The surface this binder covers is a patch of loops and strand edges on the bacterial small ribosomal subunit protein uS8, where exposed greasy side chains lie beside charged ones. The binder is a nanobody, and residues are numbered sequentially along each chain, not by an antibody scheme.

Target: MTDPIADMLTRIRNANVVYRETVDVPASRMKRAIAQILKEEGFIRDYELVEDGKQGIIRLHLKYGPNRERVISGLKRISRPGLRVYAGYEELPRVLGGLGIAVLSTSKGIMTEKRARQEHIGGEVLCYVW

Starting binder: EVQLVESGGGLVQPGGSLRLSCAASGGSISGYVMGWFRQAPGKEREFVAAIKESRGKTAYADSVKGRFTISADNSKNTAYLQMNSLKPEDTAVYYCAKADLGYADDWGQGTLVTVSS

In silico complex, binder last:
Amino acid sequence: MTDPIADMLTRIRNANVVYRETVDVPASRMKRAIAQILKEEGFIRDYELVEDGKQGIIRLHLKYGPNRERVISGLKRISRPGLRVYAGYEELPRVLGGLGIAVLSTSKGIMTEKRARQEHIGGEVLCYVW
Amino acid sequence: EVQLVESGGGLVQPGGSLRLSCAASGGSISGYVMGWFRQAPGKEREFVAAIKESRGKTAYADSVKGRFTISADNSKNTAYLQMNSLKPEDTAVYYCAKADLGYADDWGQGTLVTVSS
């Protein structure tokens, strides 16, 4: 596994395209933080931690509208191992004018660009979700 | 593959209005995020407005908020940008896009809007 975050995003994307109710990803602190943000921002219904005798599993409960409309329209990995992408406070990205979110890794933890803007900090731009 | 065709651009005086259309073919826009972007000569393409009809959500660049309105008509497979109170700085080629995995690759050809007396 060379990019665990890209793996998580790919699993979500694949499950979303075929309208699965859940998707499982290997657990980690960073992935759990990303899942929490997705829940708080309304992109997923919920998530739970499932013990598997190893690092554990994050089970995400995907969200769809009444006409099978996808709540997540897209996910894009921004910073990658081998080509990291950073944004200073003054350069924080705004995804589709705020309709989507950017998830950052900062000195104060994993957060959205909105929260990073409130905290007056920058960080590594992990992904966009919209 | 969805193809997008912008129309409705033209020459208009300051304070005037135009309505841009983005007609899609080869696929539905339902359930996707549709966006409008613009590029003035010598400048980078910039975000103007986006709509996610399935969630009833819209977003606007600060420079156009209150003057522009984005909408979508799924029955016509078309997105619209109503531009009111136009200013010379709104002069640009306007592009629509389906904001998906191929974000930058799903552009239309653009429609020119010139705001000048």
């Amino acid at each position: 596994m060379t990019d665990p975050i890209a793996d998580m995003l790919t699993r979500i994307r694949n499950a979303n395209v075929v309208y699965r109710e859940t998707v499982d990803v290997p657990a980690s602190r960073m992935k759990r933080a990303i899942a929490q943000i997705l829940k708080e921002e309304g992109f997923i219904r919920d998530y739970e931690l499932v013990e598997d005798g190893k690092q554990g599993i994050i089970r995400l409960h995907l969200k769809y509208g009444p006409n099978r409309e996808r709540v997540i329209s897209g996910l894009k990995r921004i910073s990658r191992p081998g080509l990291r992408v950073y944004a200073g406070y003054e350069e924080l990205p705004r995804v589709l004018g705020g309709l989507g979110i950017a998830v950052l890794s900062t000195s104060k933890g994993i957060m959205t660009e909105k929260r990073a803007r409130q905290e007056h900090i920058g960080g590594e731009v992990l992904c966009y979700v919209w | 593959e969805v193809q997008l065709v912008e129309s409705g651009g033209g020459l208009v005086q300051p304070g005037g209005s135009l309505r841009l259309s983005c007609a899609a073919s080869g696929g539905s826009i339902s359930g996707y995020v549709m966006g409008w972007f613009r590029q003035a000569p010598g400048k980078e393409r910039e975000f103007v407005a986006a709509i996610k009809e399935s969630r009833g959500k819209t977003a606007y660049a600060d420079s156009v908020k209150g003057r522009f309105t984005i909408s979508a008509d799924n029955s016509k497979n078309t997105a619209y940008l109503q531009m009111n109170s136009l200013k010379p700085e709104d002069t640009a080629v306007y592009y629509c896009a389906k904001a998906d995995l191929g974000y930058a690759d799903d552009w239309g050809q653009g429609t020119l809007v010139t705001v000048s007396s």

The structures are computed, and every effect on binding is a judgment from a predicted interface, never a measurement.

At the start, the binder's V33, F47 and A59 cover a hydrophobic patch formed by the target's L96, G97, L99 and W130. The binder's K52, S54 and R55 meet the target's stretch from E69 to S73, and the backbone of binder A99 hydrogen-bonds to target W130.

## Step 1: positions 32, 33, 59 and 99

The likely effect of Y to H at position 32, V to W at 33, A to L at 59 and A to L at 99 is that predicted binding gets much weaker. The binder's V33, A59 and A99 all sit against the hydrophobic patch, so enlarging them together may overcrowd it. No reliable pose emerges to check that, and the starting design stays the running best.

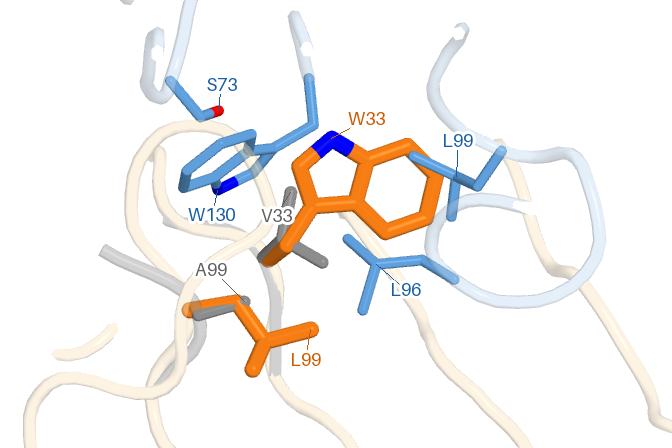
V to W at 33 and A to L at 99, laid onto the earlier pose near target L96, L99 and W130, with old side chains gray, new ones orange and target residues blue. In every panel, a dashed line is a polar contact in that particular model; the text goes by what most predictions agree on, which may be fewer bonds.

## Step 2: positions 33, 55, 57 and 100

With V to N at position 33, R to K at 55, K to R at 57 and D to N at 100, predicted affinity falls. Binder V33 lies on target L96, L99 and W130, plausibly poor company for a polar amide. The variant's placement is uncertain, though, and we discard it.

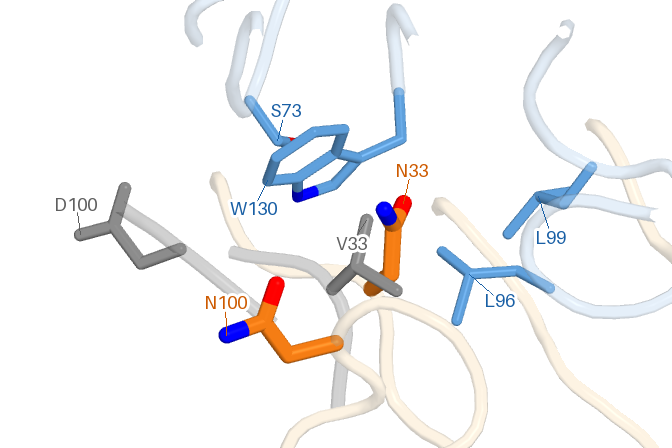
V to N at 33 and D to N at 100, with target S73, L96, L99 and W130.

## Step 3: positions 99, 100 and 101

Swapping in A to S at position 99, D to L at 100 and L to R at 101 is expected to leave a weaker binder. Beforehand, this part of CDR3 holds target W130 through the backbone of A99 and otherwise only grazes it. Afterwards there is no dependable pose to explain the loss. Nothing carries forward.

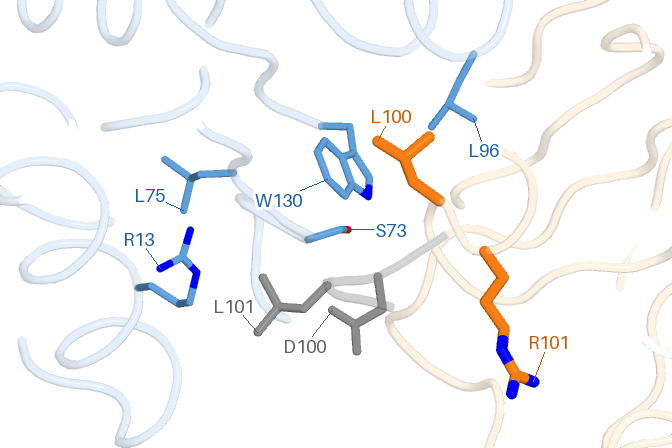
L to R at 101 and D to L at 100, laid onto the earlier pose near target R13, L96 and W130.

## Step 4: positions 31 and 54

Consider G to S at position 31 and S to A at 54, which together are predicted to improve binding. Binder residue 54 moves from target E69 to V71, a reasonable partner for a methyl group, while S31 only brushes target E69. Binder K57 settles on target L99, though binder K52 loses its hydrogen bond to the target's V71 backbone. This becomes the running best.

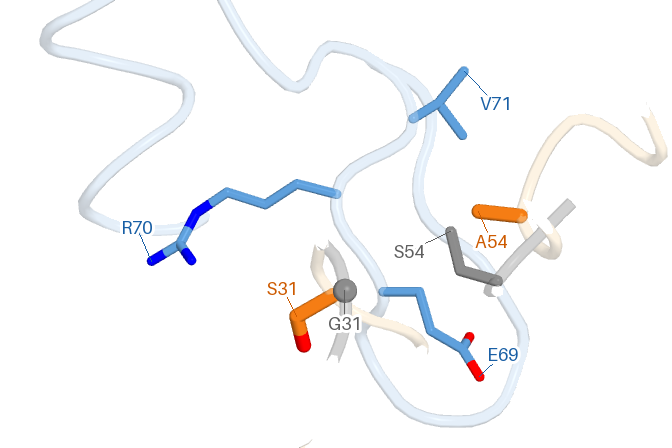
S to A at 54 and G to S at 31, with target E69, R70 and V71.

## Step 5: positions 30, 50, 55 and 59

The computed verdict on S to K at position 30, A to K at 50, R to F at 55 and A to M at 59: binding is greatly worsened. In the running best, binder R55 hydrogen-bonds to the backbone of target E41 and L99, which a phenyl ring cannot do. A lysine at 50 may also push charge toward target L96 and L99. With no trustworthy pose, both are guesses, and we drop the set.

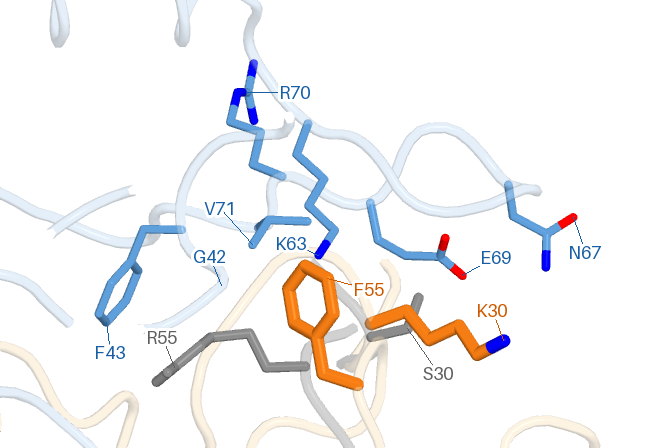
R to F at 55 and S to K at 30, laid onto the earlier pose near target F43, E69 and V71.

## Step 6: positions 99, 100 and 102

A to G at position 99, D to E at 100 and G to L at 102 are predicted to improve binding a great deal. The pose shifts. Where binder D100 only skimmed target W130, E100 forms a salt bridge with target R13 and hydrogen-bonds to the backbone of target S73 and L75. Binder L102 covers target L96 and W130, where glycine made no steady contact, and G99 keeps the backbone bond to W130.

In this pose, the binder's Y32 bonds to target R70, its V33 leaves target L96 and L99 for S73, and its Y103 lies against target V95, L96, Y128 and W130. Added reach and hydrophobic cover seem to work together, and all three replacements join the running best.

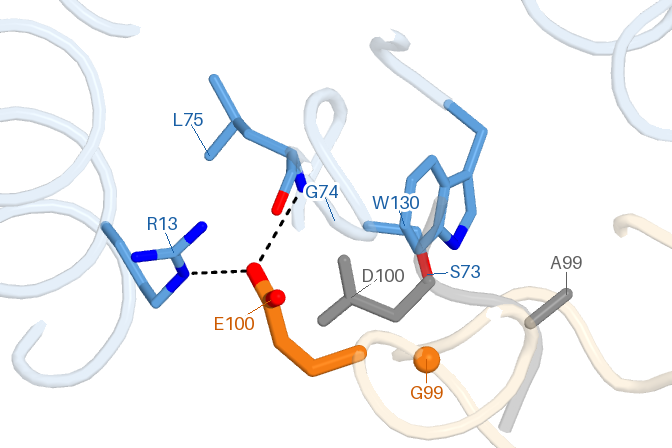
D to E at 100 and A to G at 99, with the old binder laid onto the new pose near target R13, S73, L75 and W130.

## Step 7: positions 55, 100, 102 and 103

The likely effect of R to I at position 55, E to D at 100, L to F at 102 and Y to S at 103 is that modelled binding gets far weaker. Binder I55 loses the salt bridge that arginine makes with target E69 in this pose, and the shorter D100 loses target R13. Binder S103 makes no lasting contact. F102 takes over much of the tyrosine's site, apparently without making up for the losses. The running best stands.

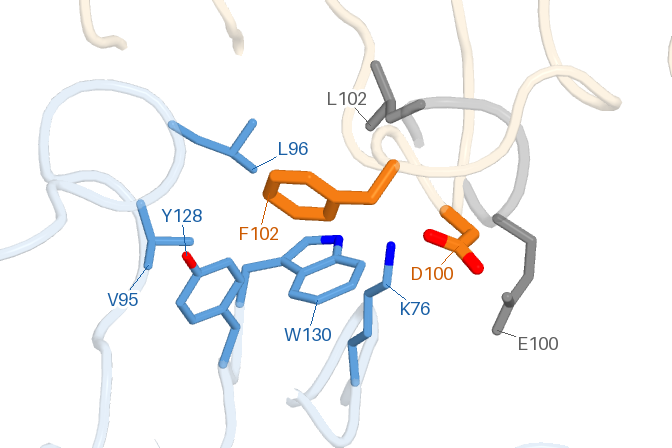
L to F at 102 and E to D at 100, with the old binder laid onto the new pose near target K76, L96, Y128 and W130.

## Step 8: positions 54, 99, 100 and 103

For the variant with A to S at position 54, G to P at 99, E to G at 100 and Y to M at 103, modelled affinity falls sharply. The binder shifts. Its P99, with no backbone NH, loses the bond to target W130, its G100 has no side chain for target R13, and its M103 finds no steady partner. Binder S54 still touches target E69, so the damage probably lies in CDR3. We keep none of these.

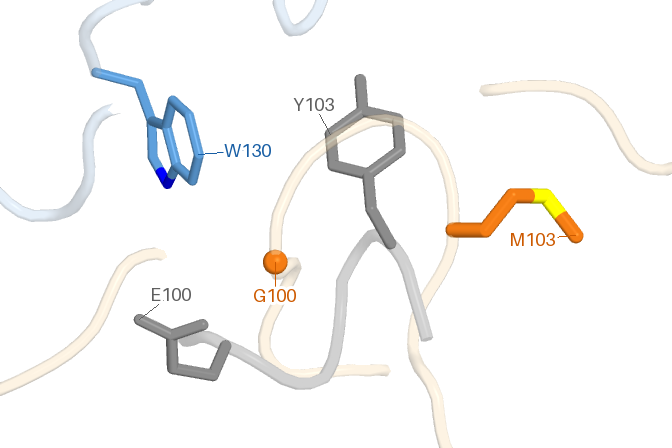
Y to M at 103 and E to G at 100, with the old binder laid onto the new pose near target W130.

## Step 9: positions 31, 58, 99 and 103

Swapping in S to D at position 31, T to S at 58, G to A at 99 and Y to S at 103 is predicted to leave a much weaker binder. Binder D31 trades a backbone bond with target R70 for a salt bridge, and position 58 stays marginal. But the pose moves, binder A99 lacks the bond to target W130, and S103 disengages. The new charge pair does not rescue this variant, so we set it aside.

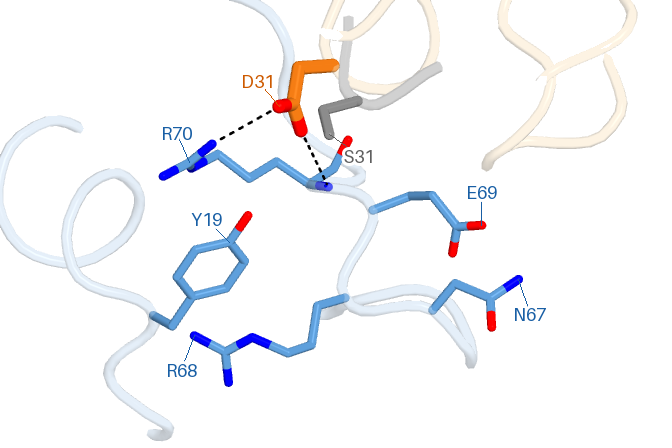
S to D at 31, with target Y19, E69 and R70.

## Step 10: positions 31, 32, 51 and 55

Consider S to H at position 31, Y to W at 32, I to R at 51 and R to N at 55, which are predicted to worsen binding. Binder residues 31 and 32 both let go of target R70, N55 loses target E69, and position 51 remains peripheral. Larger rings may fit this edge poorly. The running best is unchanged.

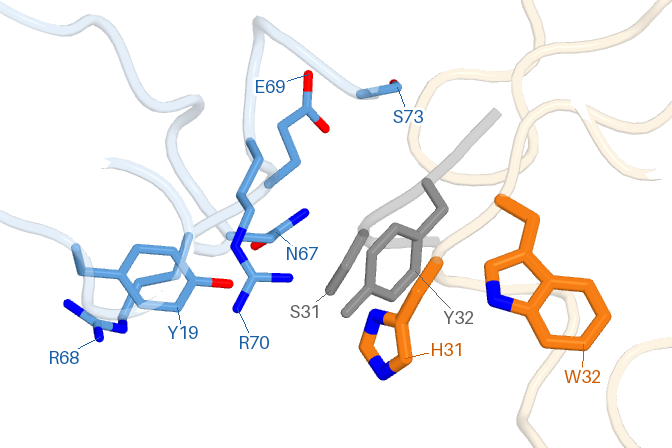
S to H at 31 and Y to W at 32, with target E69, R70 and S73.

## Step 11: positions 55, 100 and 103

The computed verdict on R to T at position 55, E to D at 100 and Y to F at 103: binding is worsened. Binder T55 loses target E69, and D100 again misses target R13, suggesting that charge needs reach. Binder F103 still touches target Y128 and W130 but, lacking the hydroxyl, loses the hydrogen bond to the target's L96 backbone. These are left behind.

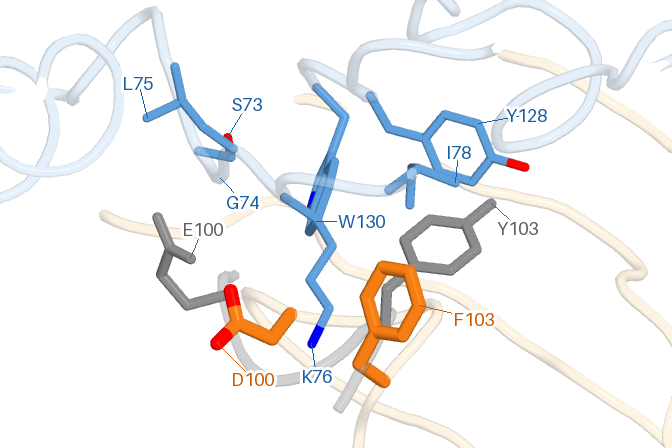
Y to F at 103 and E to D at 100, with target K76, Y128 and W130.

## Step 12: positions 32, 50 and 103

Y to I at position 32, A to E at 50 and Y to L at 103 are expected to impair binding severely. The binder gives up the tyrosines that bond to target R70 and L96, and gains an acid near the target's leucines. Any of these could matter, since the variant cannot be placed with confidence. We do not keep it.

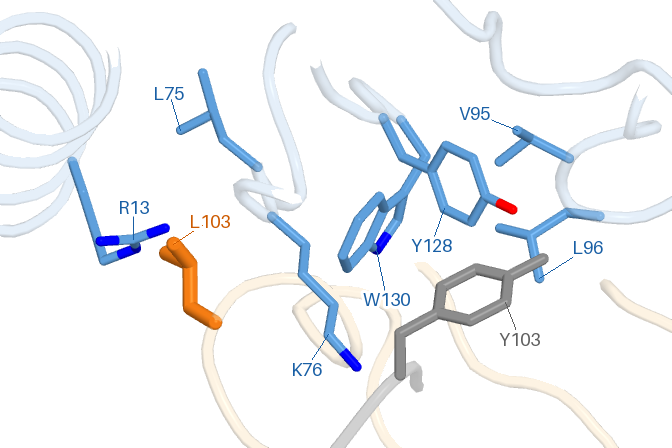
Y to L at 103, laid onto the earlier pose near target V95, L96, Y128 and W130.

## Step 13: positions 31, 33, 99 and 103

The likely effect of S to T at position 31, V to I at 33, G to R at 99 and Y to E at 103 is that predicted binding gets much weaker. In a shifted pose, binder I33 covers target L96, L99 and W130. However, binder T31 and R99 lose their backbone bonds to target R70 and W130, and E103 abandons the tyrosine's hydrophobic site. The running best holds.

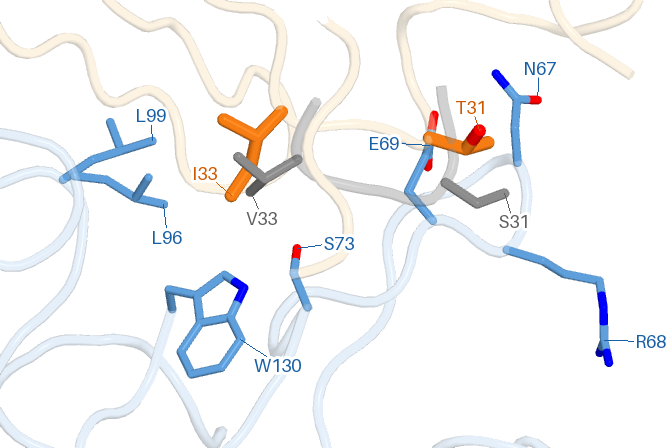
V to I at 33 and S to T at 31, with target E69, S73, L96, L99 and W130.

## Step 14: positions 32, 33, 52 and 53

With Y to S at position 32, V to I at 33, K to S at 52 and E to W at 53, predicted affinity rises. Binder I33 keeps valine's backbone bond to target S73 and also reaches target L96 and W130. Binder S32 trades target R70 for S73, while S52 and W53 make only glancing contact. The binder's R55 leaves target E69 for F43 and the backbone of E41 and L99.

Isoleucine also appears in the previous step, there without G99 and Y103, so any benefit presumably depends on context. All four replacements enter the running best.

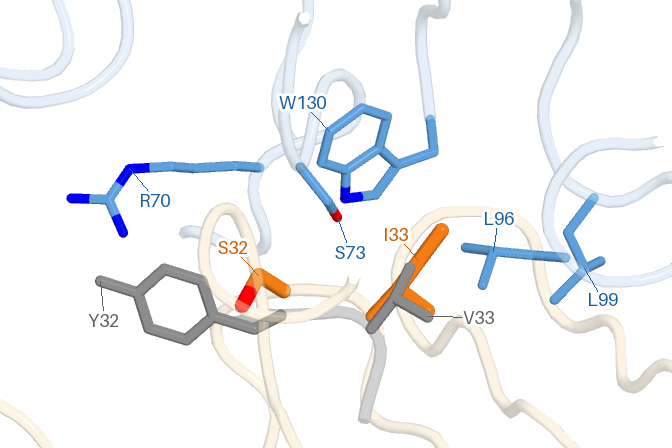
V to I at 33 and Y to S at 32, with target R70, S73, L96 and W130.

## Step 15: positions 31 and 55

Swapping in S to A at position 31 and R to Y at 55 is expected to leave a weaker binder. Binder A31 keeps the backbone bond to target R70. Binder Y55 rests on target F43 and V71 but lacks arginine's bonds to the backbone of target E41 and L99, the likelier cause of the decline. We reject the pair.

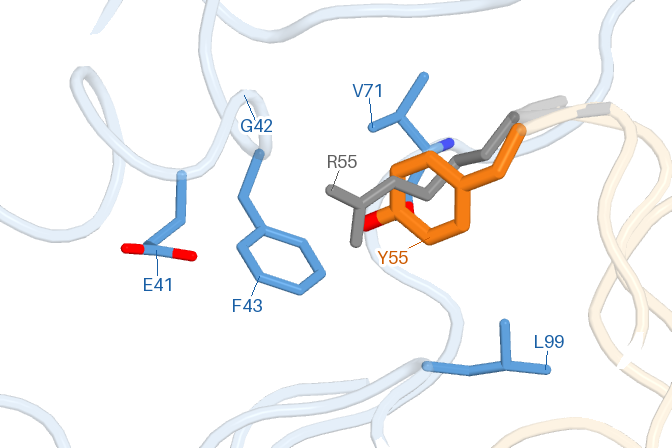
R to Y at 55, with target E41, F43, V71 and L99.

## What the predictions favor

The best design overall comes from step 14 and combines the replacements of steps 4, 6 and 14. Its modelled interface is confident, and it is predicted to bind far better than the start.

Final binder: EVQLVESGGGLVQPGGSLRLSCAASGGSISSSIMGWFRQAPGKEREFVAAISWARGKTAYADSVKGRFTISADNSKNTAYLQMNSLKPEDTAVYYCAKGELLYADDWGQGTLVTVSS

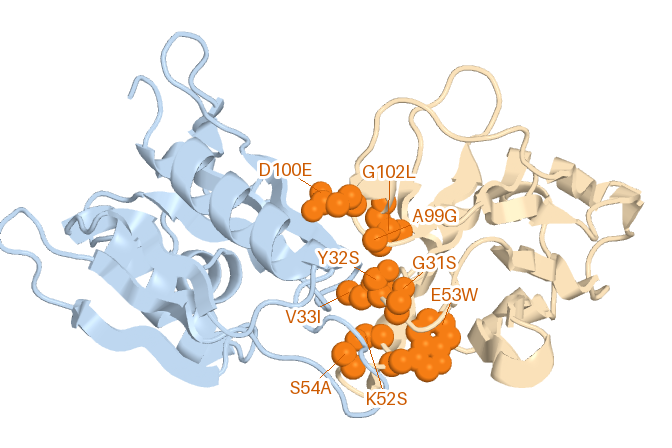
The whole final complex, with the target pale blue, the binder pale orange and side chains that differ from the start as orange spheres.

The predictions favor hydrophobic cover around target L96 and W130, supplied by binder I33, L102 and Y103, with framework F37 and F47 alongside. Tyrosine suits 103 because it both packs and hydrogen-bonds. Around that core, they favor a glutamate at binder position 100 long enough to reach target R13, an arginine at 55 to donate hydrogen bonds, and small residues at 31, 54 and 99. The backbones of binder residues 31, 33 and 99 bond to target R70, S73 and W130, respectively.

They disfavor shortening binder E100, replacing its R55 or Y103, adding bulk at 99, and putting charge at 50 beside the target's leucines. Every step changes several residues, so these are inferences from combinations, and whether any design really binds remains unknown.